The site on this target, a dinitrogenase iron-molybdenum cofactor protein from Mycoplasmatota, poses a problem of mixed chemistry. Leucine, isoleucine, methionine and tyrosine side chains lie among lysines, aspartates, an arginine and a histidine, so a binder has to cover greasy surface while accommodating the charges around it.

Target sequence: MKIALTCDHDMISEHFGHAPYFGIYEVKDNKYKLIEMIKSPGHQPGSLPKFLNELGINTLISGNMGDGAFRLFKEFGIEVIVGAKGRLDDVLKAFANGTLKSNNHVCTEHQHHHDHQH

Starting minibinder, 79 residues: SRYARLHRRLTRRFRRLQRRFLREARRRRKPQRDVDRVETKRAFAEALASQTDVDDEESYEDFRRAYRAFRRAFREFLR

The two are predicted to dock like this:
Amino acid sequence: MKIALTCDHDMISEHFGHAPYFGIYEVKDNKYKLIEMIKSPGHQPGSLPKFLNELGINTLISGNMGDGAFRLFKEFGIEVIVGAKGRLDDVLKAFANGTLKSNNHVCTEHQHHHDHQH
Amino acid sequence: SRYARLHRRLTRRFRRLQRRFLREARRRRKPQRDVDRVETKRAFAEALASQTDVDDEESYEDFRRAYRAFRRAFREFLR
Repeated sequence: MKIALTCDHDMISEHFGHAPYFGIYEVKDNKYKLIEMIKSPGHQPGSLPKFLNELGINTLISGNMGDGAFRLFKEFGIEVIVGAKGRLDDVLKAFANGTLKSNNHVCTEHQHHHDHQH
Repeated sequence: SRYARLHRRLTRRFRRLQRRFLREARRRRKPQRDVDRVETKRAFAEALASQTDVDDEESYEDFRRAYRAFRRAFREFLR
């Protein structure tokens, strides 16, 4: 299966929209292999989910994510693991072993909380 | 493990090369396109260098290939 991670150096990027890179990995047989590190194409609301959908990924593993982006991934049929943090290697091992859990809490942009709390 | 030791040794080489690149990128004031070309290779190699528990030949060879790609791109950058 092909997955994407939000990457900032060797760590999960804490905010989906601010990720400098997306790491594209193949996951098979409890193993993972890096296929490509893609520099983010720059961000406008909604542009990153469309870009990632065109890469043909099955799953996105991300830090915090806004409700709009999460909804678009759902519409595209891309599974999203939200609230991941820590080292890429640790997150990838947990995903490949089936122990990585999604945080179902996503940020709302207008009515839930202030942006700088993310 | 033999590949764990080889991986750690190559990681030290990678970190030294990375430091040289970052220093030269500031010093030389090359167009951002030229910096980005090397930086993409550096980012790929960094992700592999950061893997722990590397214990097989294929994983080590992938890292070695990525390191060499970064090194080649950096050498071209210096010309």

All structures and binding outcomes here are computational estimates, and none has been measured.

The starting binder docks mainly through its second helix, with further contacts from the following loop and third helix. Each step makes one or more replacements in the current lead, the best design so far, and is judged against it.

Following F44M, the complex is predicted to show severely impaired binding. In the binder's second helix, F44 lies against target L34, I35, E36 and M37. With methionine there is no reliable docking, which suggests that a flexible hydrophobic chain alone cannot stand in for the ring.

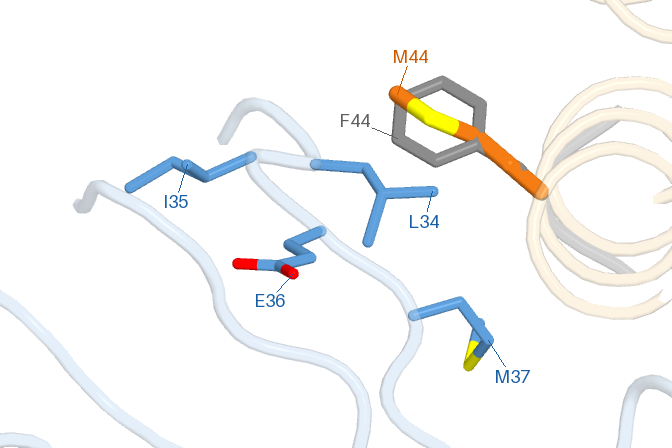
F44M beside target L34, I35, E36 and M37, with the old side chain gray, the new one orange and target residues blue. Here and below, any dashes link polar atoms that lie close in one sampled model; the discussion ignores those that don't recur across predictions.

The T52H variant should bind about as well as the current lead. T52, in the binder's loop, hydrogen-bonds to target D89 and K93. Histidine keeps a backbone bond to D89, rests against it and R87, and trades K93 for a hydrogen bond to R87. Binder E39 gains a hydrogen bond to target Y21 while binder E46 loses target H9. These exchanges appear to cancel, and the lead stays.

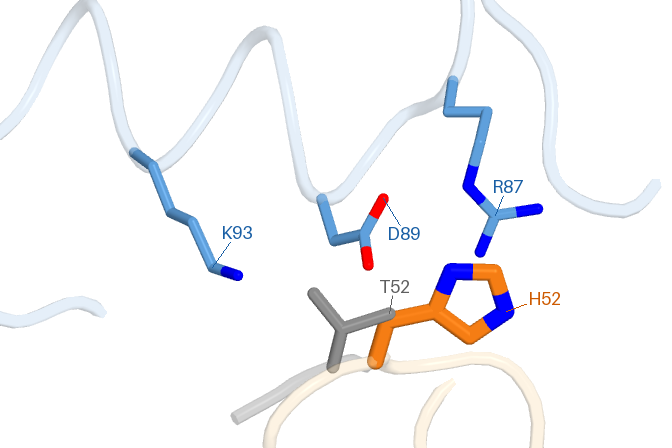
T52H with target R87, D89 and K93.

When introduced into this binder, D62P sharply impairs predicted binding. D62, in the third helix, forms a salt bridge with target K33, and the variant finds no dependable position on the target. Proline removes the charge and may also distort the helix.

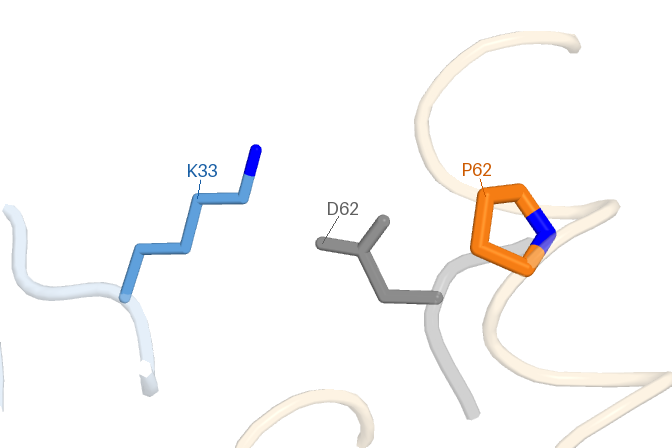
D62P and target K33.

Carrying F44V, the binder is expected to be greatly impaired relative to the current lead. The model cannot place it with confidence. Valine is short and less suited to helices, and probably cannot span target L34 through M37 as phenylalanine does.

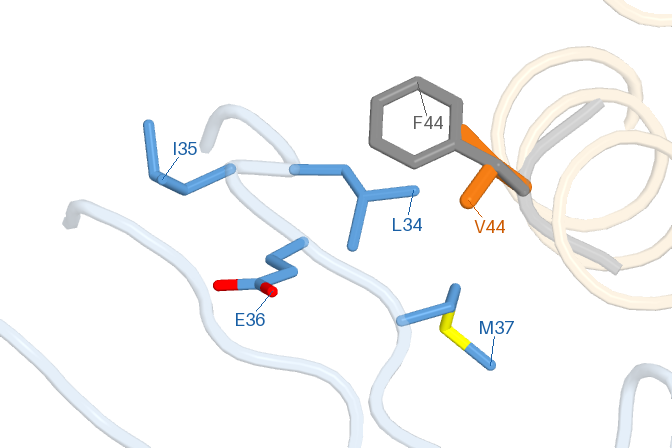
F44V, laid onto the earlier design's pose, near target L34, I35, E36 and M37.

Following D62S, modelled binding falls steeply. Serine lacks proline's backbone constraint, yet the docking is again uncertain. This points toward the lost salt bridge with target K33 as a shared cause.

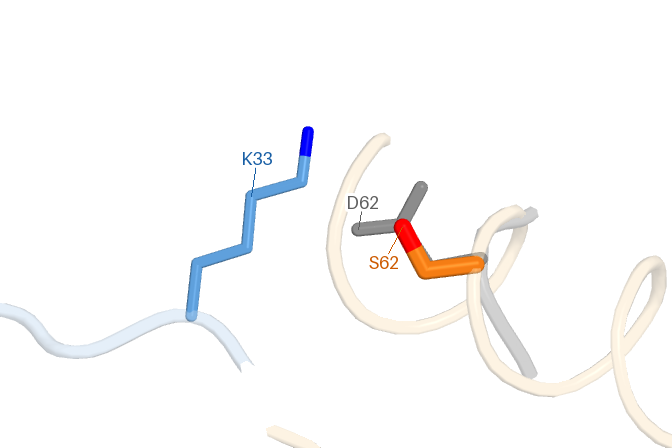
D62S, laid onto the earlier design's pose, with target K33.

The S50E variant should bind far less tightly than the current lead. S50, late in the second helix, sits against target D10, and its backbone hydrogen-bonds to target R87. No clear binding arrangement survives, plausibly because glutamate brings bulk and negative charge next to D10.

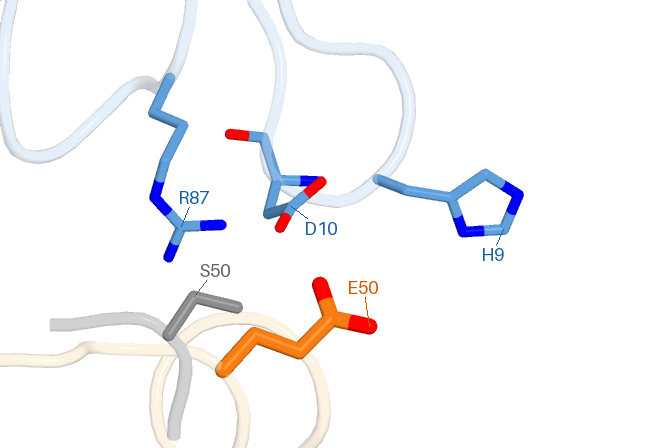
S50E among target H9, D10 and R87.

When introduced together, E46D+D62Q impair predicted binding. In the second helix, E46 both hydrogen-bonds to and leans on target H9. Aspartate shortens that reach, while glutamine at 62 removes the charge facing target K33. The resulting pose is unreliable, and the two effects cannot be separated.

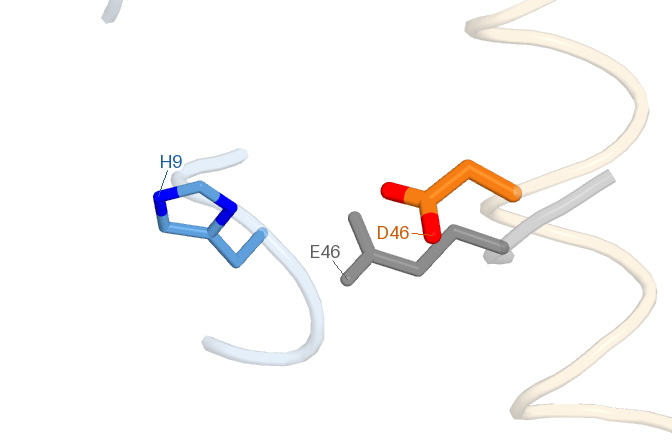
E46D, one replacement of the pair, with target H9.

Carrying D62W, the binder is much poorer in computed binding than the current lead. A large, neutral indole cannot reproduce the salt bridge to target K33, and the model settles on no convincing complex.

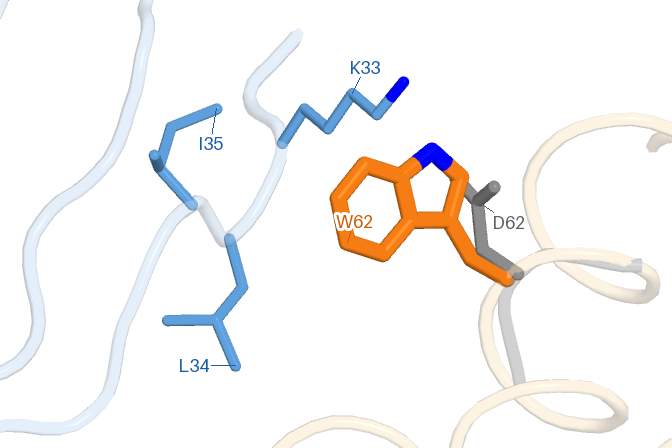
D62W, laid onto the earlier design's pose, near target K33, L34 and I35.

Following A43L+E46Y, the complex is predicted to show heavily impaired binding. Binder A43 fits against target Y21, and binder E46 engages target H9. Both replacements add bulk to the contacting face of the second helix, so crowding may explain why docking becomes doubtful, though either could be responsible.

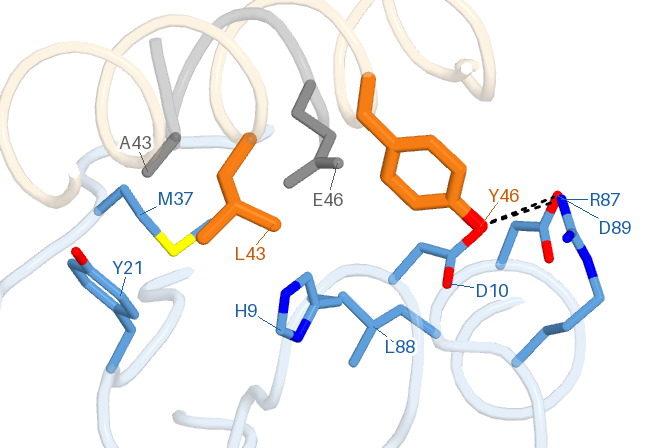
A43L+E46Y with target H9, D10, Y21, M37, R87, L88 and D89.

The T52D variant should bind roughly as tightly as the current lead. Aspartate keeps the backbone bond to target D89 and gains a salt bridge with target R87, but gives up K93 and sits near the like charges of target D89 and D90. Binder E46 also loses its hydrogen bond to target H9. Attraction and penalties seem to balance, so T52 is retained.

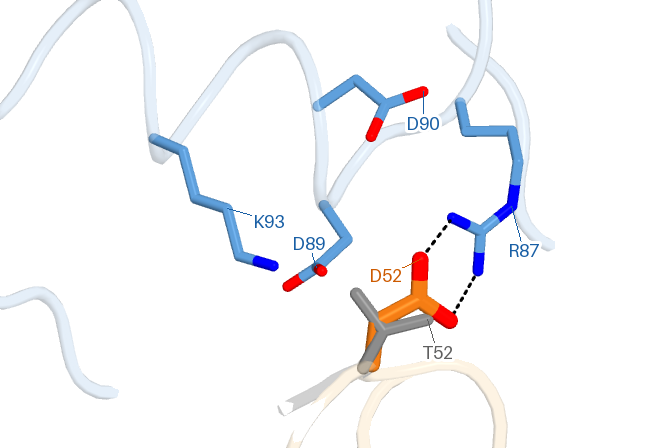
T52D with target R87, D89, D90 and K93.

When introduced into this binder, D62E strongly impairs modelled binding. Glutamate preserves the charge that pairs with target K33, yet gives no trustworthy pose. Charge alone therefore seems insufficient: aspartate's exact geometry, or its effect on the binder's own fold, may matter.

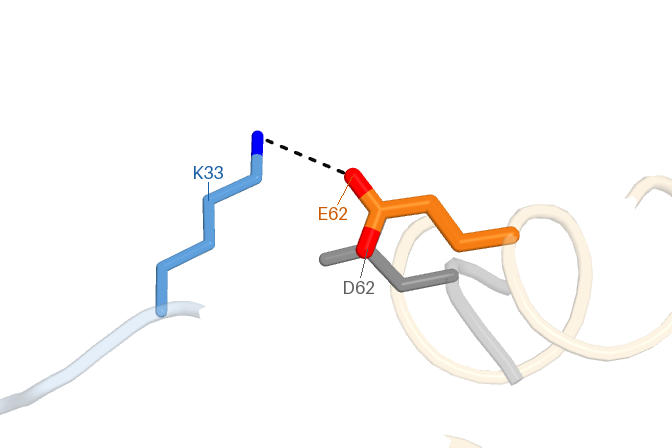
D62E and target K33.

Carrying R42M, the binder is improved in predicted binding over the current lead. R42, in the second helix, only grazes target H9, and methionine makes no lasting contact with the target. Elsewhere, binder Q51 gains packing and a hydrogen bond with target Y25, and binder D36 packs against target K39. Binder S50 loses target D10 and R87, and binder T52 loses its backbone bond to target D89. The benefit looks indirect, perhaps a resettling of the helix, and the contacts do not fully explain it. R42M is carried forward.

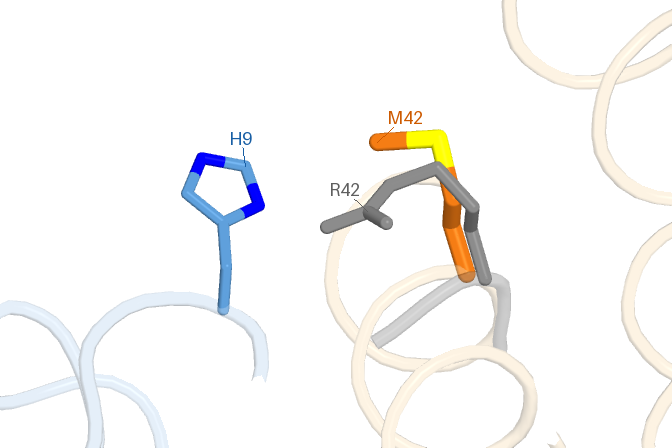
R42M near target H9.

Following E46Q, the complex shows weaker predicted binding. The hydrogen bond and packing with target H9 give way to glancing contact with H9 and D10. Since glutamine is nearly the size of glutamate, the carboxylate is probably what holds the histidine.

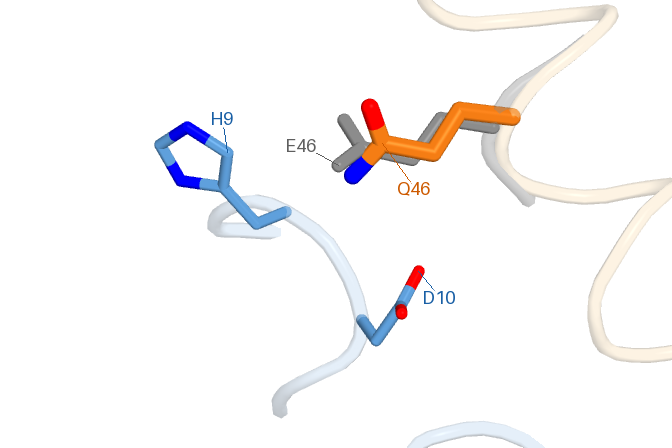
E46Q with target H9 and D10.

The Q51L variant should bind more tightly than the current lead. At the end of the second helix, Q51 hydrogen-bonds to target Y25 and touches Y25, Y32 and D89. Leucine keeps only Y32, but binder S50 recovers target D10 and R87, and binder R15 gains a salt bridge with D10. A nonpolar side chain may suit these aromatic surroundings, although the gain could also come from the contacts elsewhere. Q51L joins R42M in the lead.

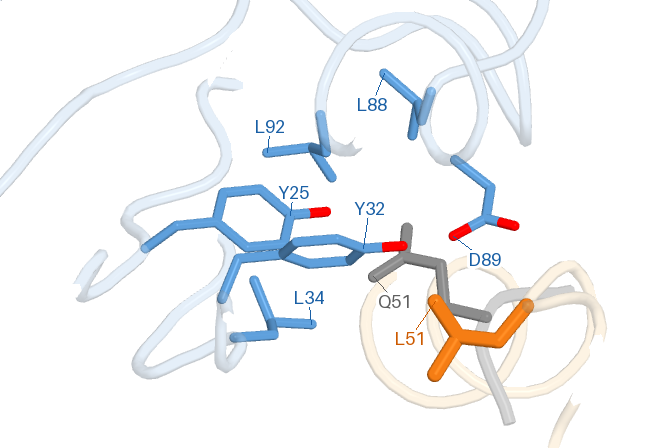
Q51L among target Y25, Y32, L34, L88, D89 and L92.

When introduced together, A43E+F44V badly impair expected binding. In this lead, binder A43 touches target Y21 and M37, and binder F44 still covers target L34 through M37. The variant has no credible docking. F44V was already damaging alone in the starting design, so the cost of putting a charge at 43 remains unknown.

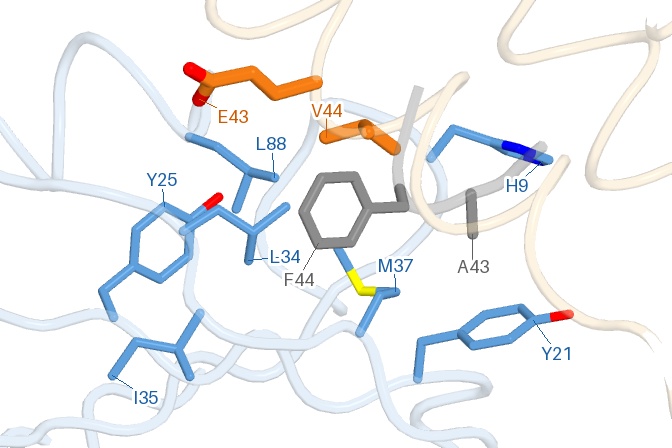
A43E+F44V with target H9, Y21, Y25, L34, I35, M37 and L88.

Carrying F44K+A47V, the binder is improved in computed binding relative to the current lead. Lysine keeps contact with target L34 and M37, presumably through its aliphatic stem, but lets go of I35 and E36. One helical turn along, binder A47 only brushes target Y25, L34 and L88, whereas valine packs against L34, M37 and L88. Binder T40 now reaches target Y21 and M37, and binder L51 reaches target L92. Lost are the salt bridges from binder R15 and D36 to target D10 and K39, and the backbone bond from binder S50 to target R87. Valine may fill enough hydrophobic space to make the ring at 44 dispensable, but neither replacement is tested alone. Both are kept.

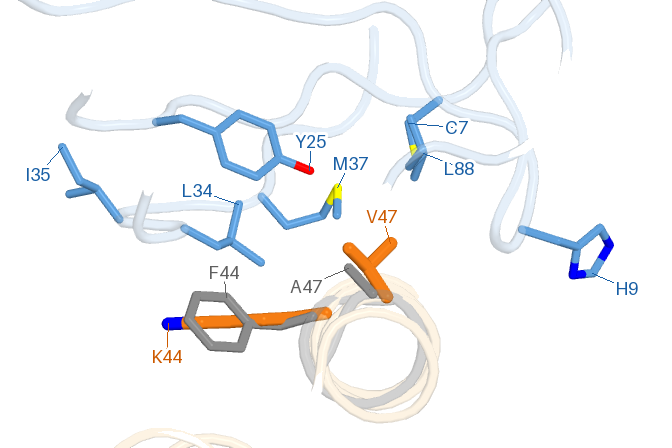
F44K+A47V with target C7, H9, Y25, L34, I35, M37 and L88.

The best design overall is R42M+F44K+A47V+Q51L. It has a confidently modelled interface and is predicted to bind far better than the start.

Final sequence: SRYARLHRRLTRRFRRLQRRFLREARRRRKPQRDVDRVETKMAKAEVLASLTDVDDEESYEDFRRAYRAFRRAFREFLR

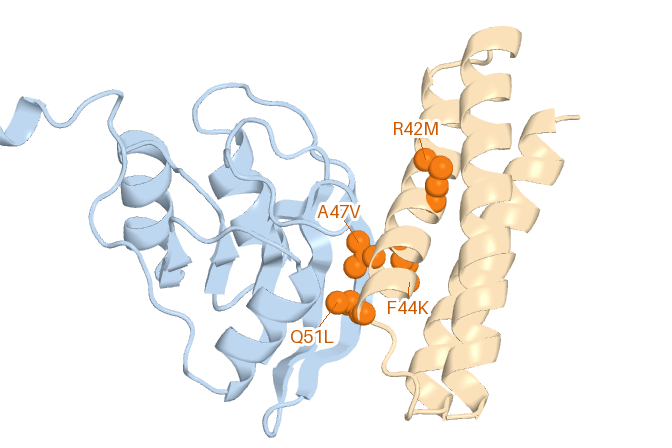
The whole final complex, with the target pale blue, the binder pale orange and side chains that differ from the start as orange spheres.

For this target, the predictions favor a helix that lays nonpolar surface across the tyrosines and hydrophobic residues of the site. Binder V47 covers target L34, M37 and L88, with L48 beside it on L34, while binder L51 finally meets target Y25, Y32, L88, D89 and L92. Binder T40 and A43 cover target Y21. Position 44 faces target L34 and M37 and takes phenylalanine, or lysine when paired with V47; methionine and valine fare poorly with alanine at 47.

At the edges, the predictions favor glutamate at binder 46 for target H9, a small neutral serine at 50 beside target D10, and methionine over arginine at 42. Loop position 52 accepts histidine or aspartate without gain. They argue against neutralizing E46, putting glutamate at 50, or enlarging 43 and 46 together. Binder D62 is best left alone, since every replacement tried there in the starting design lowers predicted binding, even though its salt bridge to target K33 is not among the final contacts.